# Substitutions in a minibinder against a LytTR-type domain

The target is an HTH LytTR-type domain-containing protein from Bacillota.

Target sequence: MKVTIENIPDGSEPEIIVRCNELDESLLQMIHYIKASSKKIIGLTGLQMHVINPKDVFYFESVDNKVFIYCKEKVFESKLRLYEIETEYVNLGFFRASKSTILNISKIESVSPIFYGRFEALLQNGEKVYISRQYVPILKRELGL

Starting binder: QSEKEKRRERIQRVFRKIYRKLAELAELIKAGDLKGAIEILEEILKIIAPLIDELESNDDEDDEEELRIYRYANRMLNKLEKVLKRLEALAAQ

Folding the sequences together gives this model.
């Protein structure tokens, strides 16, 4: 497979061009991955809509029948329920940590076992998120532990 | 609905038991009985943790009341776990 990298003029949008005689399964998987990684998350502050890069999200939390999106220094509201976030943002590195929390695996700095088979994840911003007992085996698998 | 009411009554009974034990904990701490306080606190944690598992099993994300109870129970568990570690450290001195 040939890979070509070209410089483009300032202000131009980057592009990826797939040239092939046939779209086989390996190319289709690669295209799907590229499209999924460009997906944006919509967050709300009052009447204002914000476009959020998935890589900037630390975690989602359900509080009082609302879902919040926690970024490094800002918090937004999502219109999606946690189960909808799991399906809408599939393959973006989000992990269901508990009944009330979905976290970004790429933001985990460390994990530690705590009381009653639960784990505690220290995030790169210094916050701590708890992983409930039933999700610990899945977290270990995602982290290769 | 009858199953939902039985579940709610069971949860309420668990919390009443926890609150009675928290009152005992407070008296033991006031009396300086660190060993007794540790024992009661460990009992409370063993009651709260299975309750959290039960609340976790409710997959209705629109059940606002159970979500509030779930978050409250988790905050209590986390606070009491820290208190236990502090009491254990004091008792070891």
């Amino acid at each position: 497979m040939k890979v070509t990298i070209e410089n483009i003029p300032d202000g131009s949008e980057p592009e990826i061009i797939v040239r092939c005689n046939e779209l086989d399964e390996s190319l289709l998987q690669m295209i799907h991955y590229i499209k999924a990684s460009s997906k944006k998350i919509i967050g709300l502050t009052g009447l204002q809509m914000h476009v959020i890069n998935p890589k900037d999200v630390f975690y989602f939390e359900s509080v009082d029948n609302k879902v919040f999106i926690y970024c490094k220094e800002k918090v937004f509201e999502s219109k999606l329920r946690l189960y909808e976030i799991e399906t809408e943002y599939v393959n973006l590195g989000f992990f269901r940590a508990s009944k009330s929390t979905i976290l970004n695996i790429s933001k985990i700095e460390s994990v530690s076992p705590i009381f009653y088979g639960r784990f505690e994840a220290l995030l790169q911003n210094g916050e701590k998120v708890y992983i409930s007992r039933q999700y610990v085996p899945i977290l270990k698998r995602e982290l290769g532990l | 609905q009858s199953e939902k009411e039985k579940r709610r009554e069971r949860i309420q009974r668990v919390f009443r038991k926890i609150y009675r034990k928290l009152a005992e904990l407070a008296e033991l701490i006031k009396a300086g009985d660190l060993k007794g306080a540790i024992e009661i606190l460990e009992e409370i944690l063993k009651i709260i943790a299975p309750l959290i598992d039960e609340l976790e099993s409710n997959d209705d994300e629109d059940d606002e009341e159970e979500l509030r109870i779930y978050r409250y129970a988790n905050r209590m568990l986390n606070k009491l776990e820290k208190v236990l570690k502090r009491l254990e450290a004091l008792a070891a001195q």

All structures, and all gains, losses and neutral effects described here, are computed rather than measured.

## The central loop and its flanking helices

The first design combines Arg10His, Lys46Thr, Leu67Met and Asn74Asp. Leu67 lies against target Ser62 and Lys99, Asn74 grazes target Arg118, and the other two make no steady contact. The predicted consequence for complex formation is a gain, and this becomes the baseline. Met67 rests on target Lys99 and Ser100, and the binder's Leu55 backbone now hydrogen-bonds to that lysine, though no single substitution can take the credit.

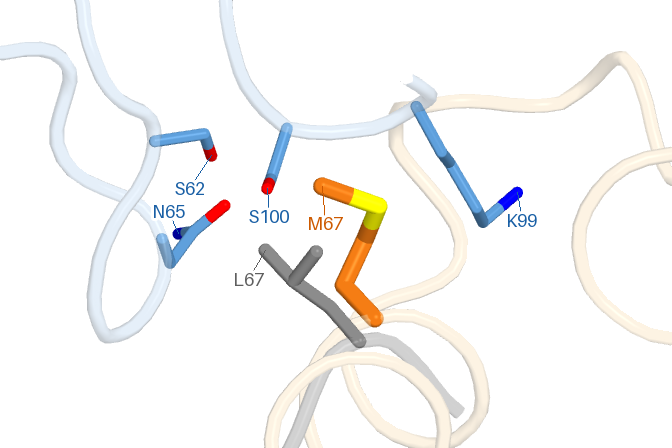
Leu67Met near target Ser62, Lys99 and Ser100, with the old side chain gray, the new one orange and target residues blue. Throughout, dashed lines are the polar contacts of just the one model drawn; the text goes by what most predictions agree on, which may be fewer bonds.

Next come Glu56Arg, Tyr70Ser, Asp74Tyr and Glu81Met. Glu56 and Tyr70 both contact target Lys99, Asp74 brushes target Arg118, and Glu81 forms a salt bridge with that arginine. Together they are predicted to be severely detrimental to binding. No reliable complex emerges; stripping acids from a surface facing basic residues is a plausible cause.

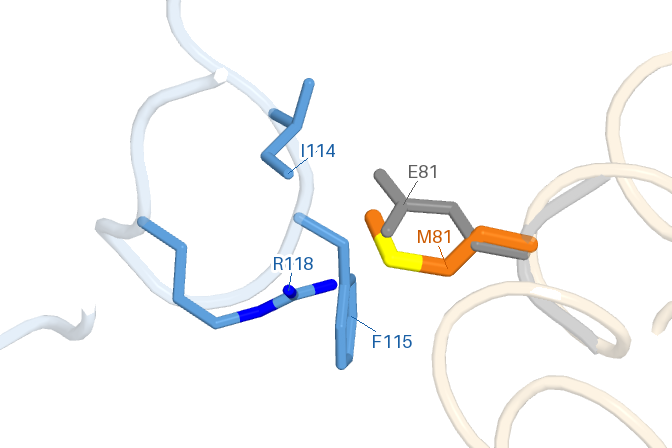
Glu81Met, laid onto the earlier pose, beside target Ile114, Phe115 and Arg118.

Asp53Asn alters a helix 2 residue that pairs with target Arg133. Under this substitution, predicted affinity drops sharply. The binder no longer docks convincingly, and since asparagine is nearly the same shape, the charge is probably what matters.

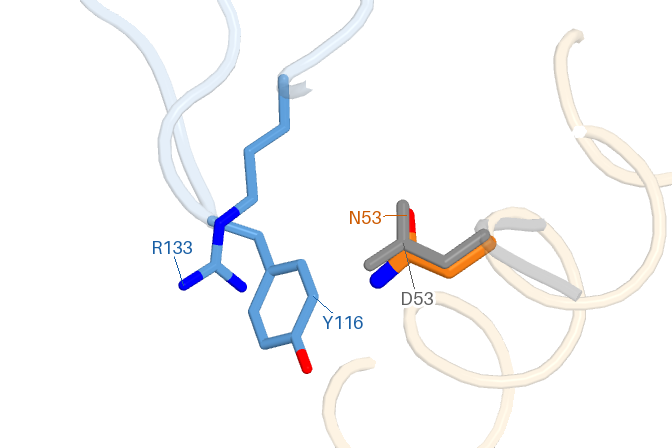
Asp53Asn with target Tyr116 and Arg133.

Glu56Asn, Glu61Ile, Asp62Phe and Arg71His replace a hydrogen-bond partner of target Ser132 and the salt bridges to target Arg96, Arg81 and Glu61, respectively. The computed result is a large loss. The complex cannot be placed with confidence, perhaps because so much charge complementarity disappears at once.

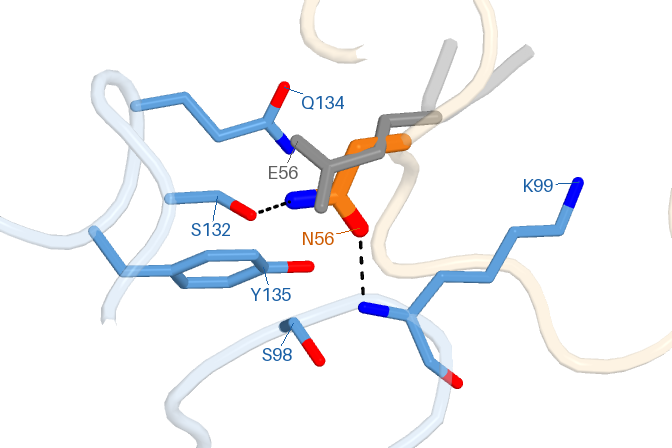
Glu56Asn among target Lys99, Ser132 and Gln134.

Glu64Asp and Glu81Phe sit at opposite ends of helix 3, where Glu64 hydrogen-bonds to target Asn65 and Glu81 engages target Phe115 and Arg118. The pair is predicted to be neutral for binding, and the baseline stays. Asp64 adds a salt bridge to target Arg81, while Phe81 gives up its polar contacts and lies against target Ile114 and Phe115. These effects may cancel, or both may be minor.

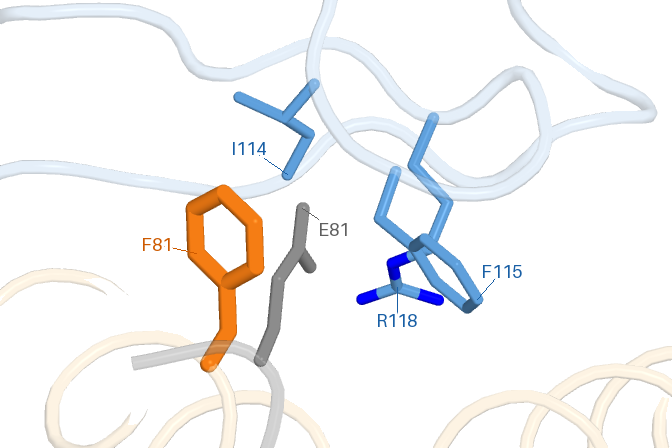
Glu81Phe beside target Ile114, Phe115 and Arg118.

Pro50Tyr and Glu61Tyr change a proline resting on target Tyr116 and a loop glutamate that binds target Arg96 and the backbone of target Tyr83. Modelled affinity moves downward. Both tyrosines find packing partners, but Tyr61 keeps neither polar interaction, and the binder's Glu56 lets go of target Lys99. Ring packing seems a poor exchange for that network.

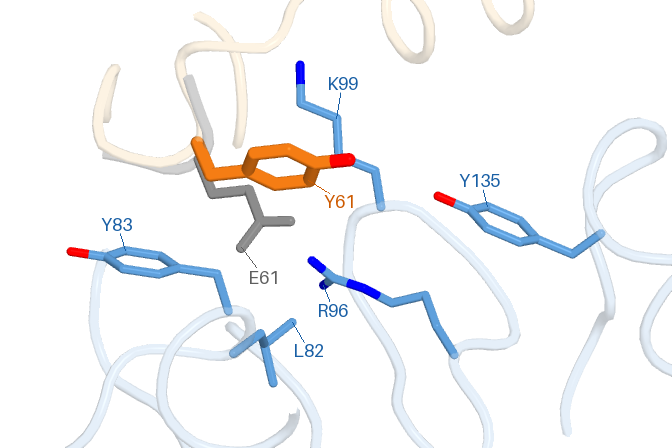
Glu61Tyr near target Tyr83, Arg96 and Lys99.

Glu81Asp shortens the acid that reaches target Phe115 and Arg118. The prediction for complex formation is no real difference. Asp81 only skims target Ile114 and Phe115, so the salt bridge from this position looks dispensable.

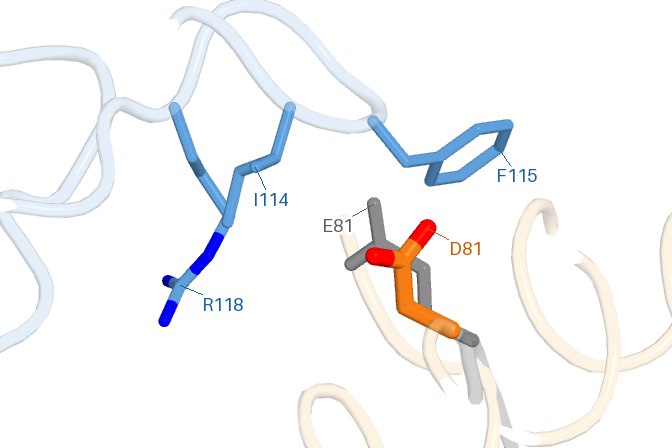
Glu81Asp with target Ile114, Phe115 and Arg118.

Tyr70Phe removes the hydroxyl from a ring lying on target Lys99 and Ser100. It is predicted to benefit binding and joins the baseline. Phe70 also reaches target Ser98. The hydroxyl had no evident partner on the target, so dropping it may spare the cost of burying a polar group.

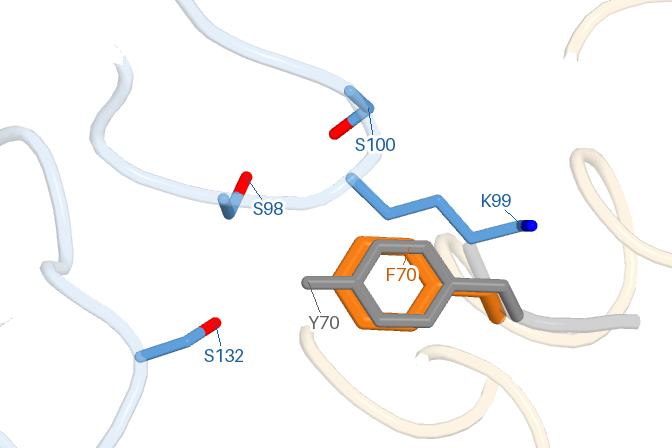
Tyr70Phe against target Ser98, Lys99 and Ser100.

## Around target Phe115, Tyr116 and Arg118

Pro50Gln and Leu77Phe change residues touching target Tyr116, and target Phe115 and Arg118, respectively. Computed affinity moves upward, and both are carried forward. Each keeps its partners, while the binder's Glu42 and Thr46 settle onto the two target rings and its Glu81 releases target Phe115 and Arg118. A larger ring at 77 may suit this aromatic patch, and losing proline may relax helix 2; the two cannot be separated.

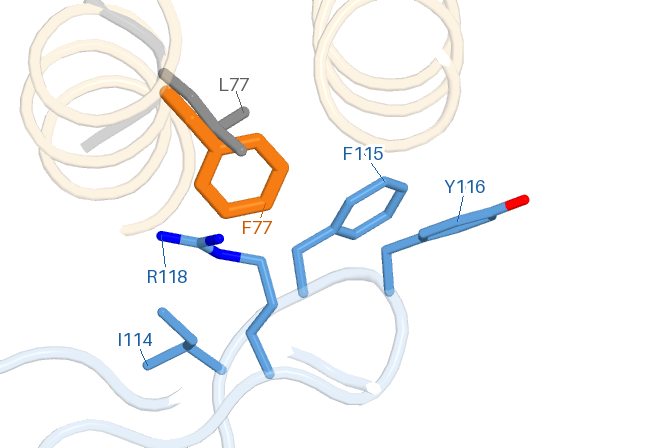
Leu77Phe beside target Phe115, Tyr116 and Arg118.

Asp74Ser and Lys82Asn follow. In this baseline Asp74 forms a salt bridge with target Arg118, whereas Lys82 only grazes target Tyr130. The predicted consequence is a heavy loss. The bridge goes, as does the hydrogen bond from the binder's Asn78 to the same arginine, which makes position 74 the likelier culprit.

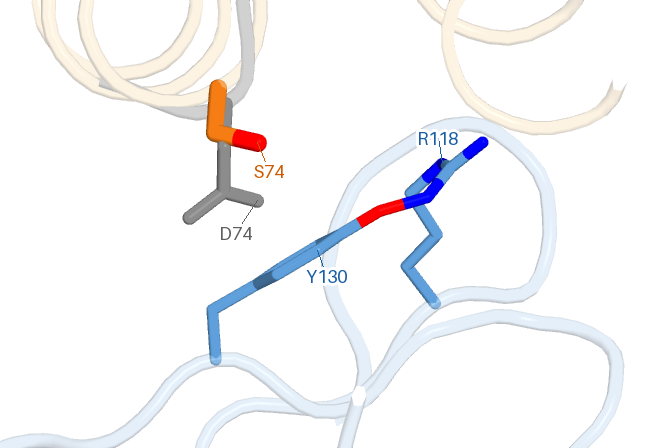
Asp74Ser near target Arg118 and Tyr130.

Leu45Gly deletes a side chain that leans on target Phe115. This is predicted to be strongly detrimental to binding. Gly45 hardly reaches the target, and the binder's Asn78 again loses target Arg118. The leucine probably both covers the phenyl ring and steadies the helices.

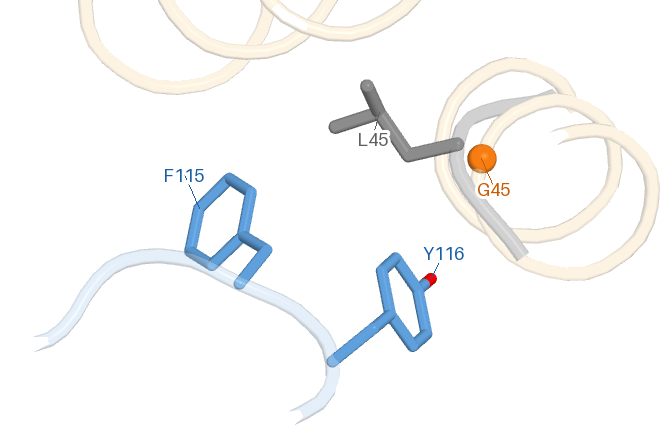
Leu45Gly with target Phe115 and Tyr116.

## Along the Lys99 loop of the target

Phe70His swaps the ring spanning target Ser98, Lys99 and Ser100. Under this substitution, expected affinity falls. His70 retains only the lysine, and the binder's Glu56 loses its hydrogen bond to that residue's backbone. As with tyrosine, a more polar ring seems to fit less well.

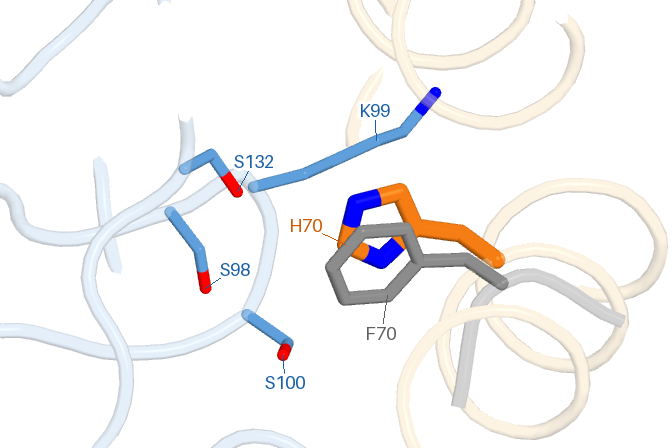
Phe70His against target Ser98, Lys99 and Ser100.

Ser57Ala changes a residue at the end of helix 2 with no lasting target contact. The computed effect on complex formation is negligible, and the baseline is unchanged. Alanine stays clear of the target too.

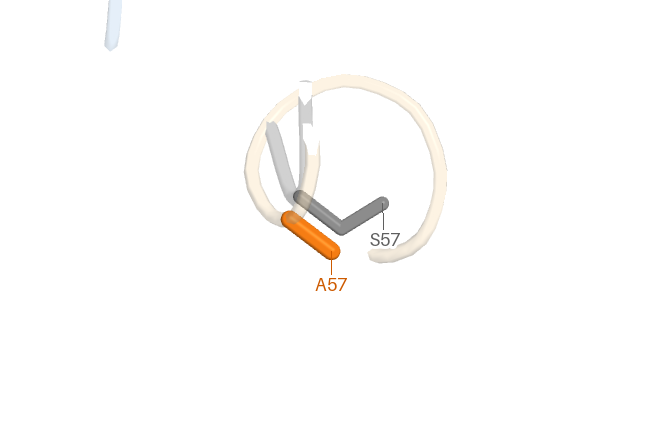
Ser57Ala, with no target residue close enough to draw.

Asn58Asp alters a loop residue whose backbone hydrogen-bonds to target Lys99. It is predicted to be neutral and is not kept. Asp58 only brushes the lysine, so neither the old bond nor the new charge appears decisive.

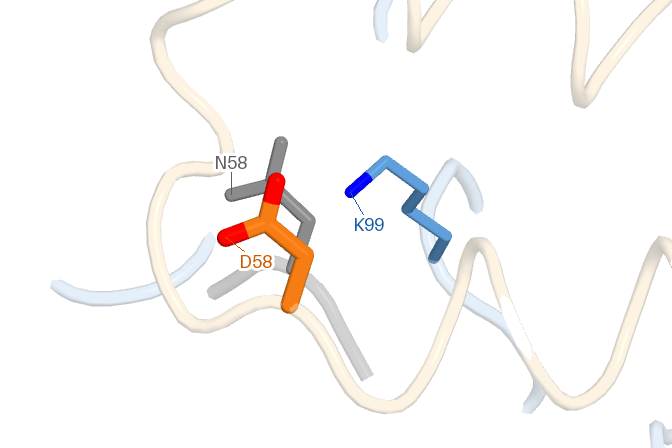
Asn58Asp next to target Lys99.

## Helix 2 and the surrounding polar contacts

Ala49Gly removes a methyl group that presses on target Tyr116. Predicted affinity rises, giving a new baseline. Gly49 itself scarcely touches the ring, but the binder's Asp53 now lies against it and hydrogen-bonds to it. Glycine usually costs helix stability; here the room it leaves apparently lets the tyrosine seat better.

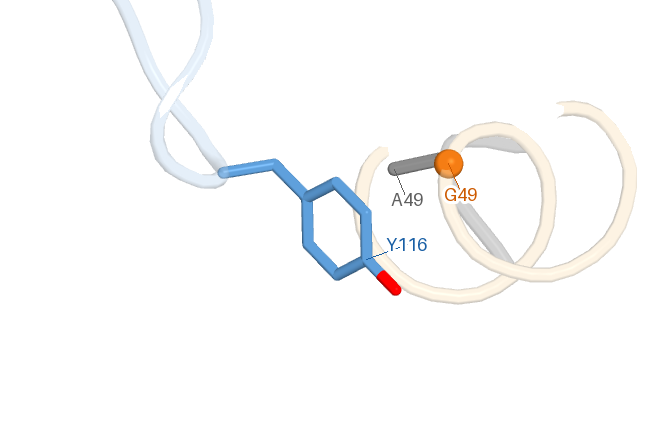
Ala49Gly beside target Tyr116.

Glu56Arg, Asn58Leu, Asn78His and Glu81Asp come together. Glu56 hydrogen-bonds to target Lys99, Ser132 and Gln134, Asn58 to the same lysine, and Asn78 to target Arg118, while Glu81 touches target Ile114. The modelled outcome is a large loss. No dependable pose remains. Glu81Asp was harmless earlier, and an arginine facing target Lys99 is a natural suspect, but it is never tested alone.

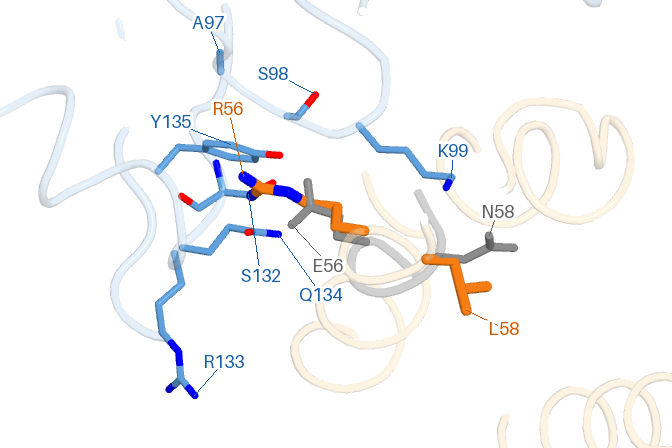
Glu56Arg and Asn58Leu, laid onto the earlier pose, near target Lys99, Ser132, Arg133 and Gln134.

Another design carries Leu45Gln, Gln50Asn, Ile52Val and Glu61Gln. The original residues contact target Phe115, Tyr116, Arg118 (lightly) and Arg96, in that order. The set is predicted to be detrimental to binding. Asn50 gains hydrogen bonds to target Tyr116, but Gln61 trades its salt bridge for a hydrogen bond and loses its grip on the target backbone, and Gln45 puts an amide against a hydrophobic ring. Either could outweigh the gain.

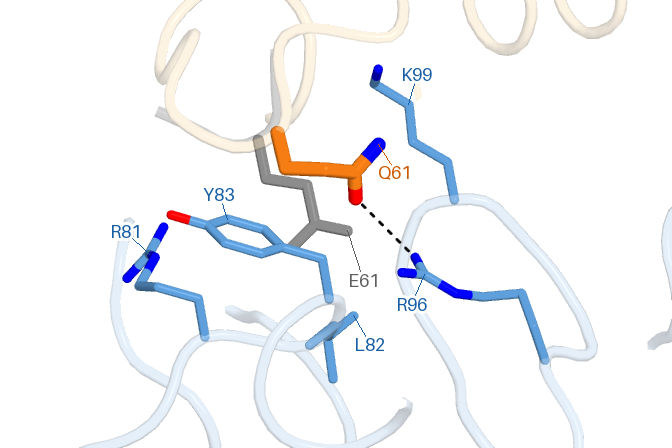
Glu61Gln among target Leu82, Tyr83 and Arg96.

Thr46Lys, Gly49Ala, Ile52Val and Arg71Gln follow. Thr46 and Gly49 border target Tyr116, Ile52 skims target Arg118 and Ser132, and Arg71 pairs with target Glu61. Computed affinity falls steeply. Gln71 loses that salt bridge, and with alanine back at 49, the binder's Asp53 and Phe77 come away from target Tyr116. Both disruptions probably contribute.

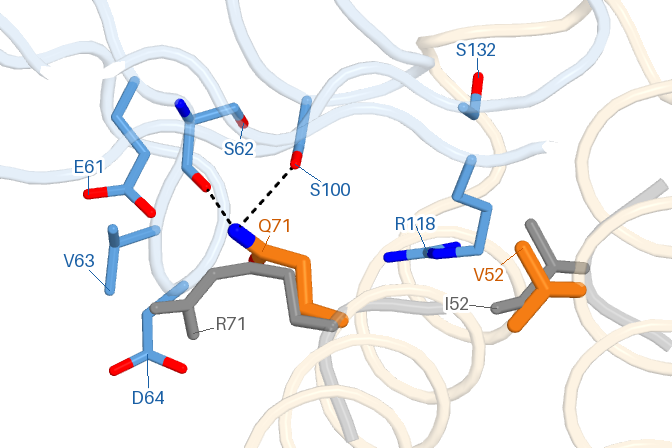
Arg71Gln and Ile52Val with target Glu61, Ser62, Arg118 and Ser132.

Glu56Tyr and Glu61Pro replace the acid by target Lys99, Ser132 and Gln134 and the acid bridging to target Arg96. The predicted consequence for complex formation is a loss. Tyr56 packs broadly, reaching target Tyr135, but Pro61 can neither pair with the arginine nor donate hydrogen bonds to the target backbone. The extra packing seems not to repay the lost polar contacts.

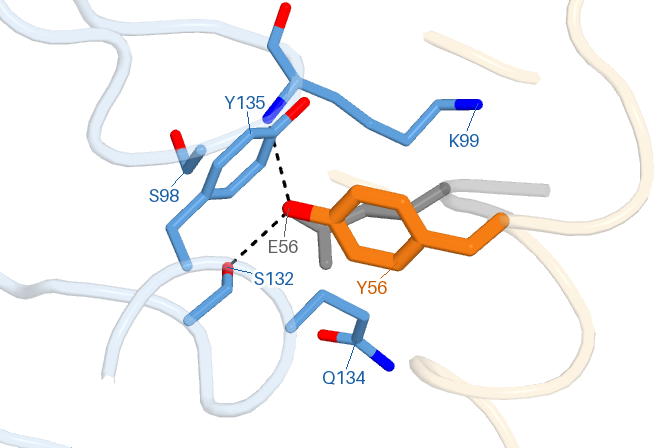
Glu56Tyr among target Lys99, Ser132, Gln134 and Tyr135.

## What the target wants from a binder

The best design is the baseline established by Ala49Gly, which also carries Arg10His, Lys46Thr, Pro50Gln, Leu67Met, Tyr70Phe, Asn74Asp and Leu77Phe. It is predicted to bind far better than the starting binder, with a confidently modelled interface.

Final binder: QSEKEKRREHIQRVFRKIYRKLAELAELIKAGDLKGAIEILEEILTIIGQLIDELESNDDEDDEEEMRIFRYADRMFNKLEKVLKRLEALAAQ

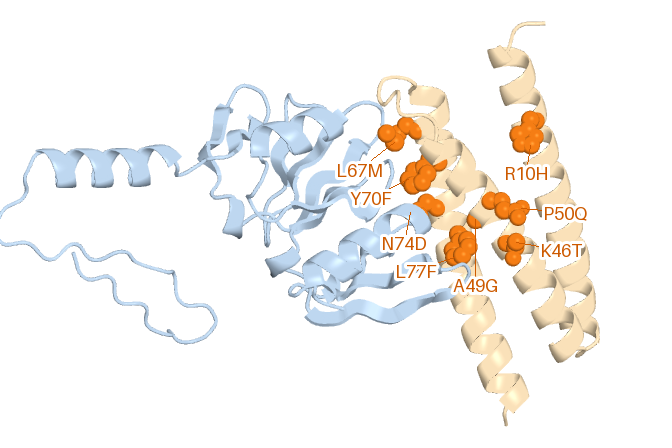
The final complex, with the target pale blue, the binder pale orange and the side chains that differ from the start as orange spheres.

The predictions favor acidic side chains facing this target's basic residues: Glu56 by target Lys99, Glu61 at target Arg96, Asp62 at target Arg81 and Asp74 at target Arg118, where the binder's Asn78 assists. Arg71 supplies the opposite charge to target Glu61. These preferences rest on combined substitutions. The direct evidence is for Asp53, which pairs with target Arg133 in early models and binds target Tyr116 in the final one.

Between the charges, the models favor nonpolar packing. Phe70, accompanied by Met67, covers target Lys99 and Ser100, while Leu45 and Phe77 cover target Phe115. Target Tyr116 is best accommodated by Gly49, flanked by Thr46 and Gln50. Binder positions 57, 58, 64 and 81 tolerate the conservative changes tried.

The changes to avoid are neutralizing Asp53, removing the Leu45 side chain, making the ring at 70 more polar and adding bulk at 49. Every design that replaces Glu56 or Glu61 is also predicted to bind more weakly, even when it adds packing.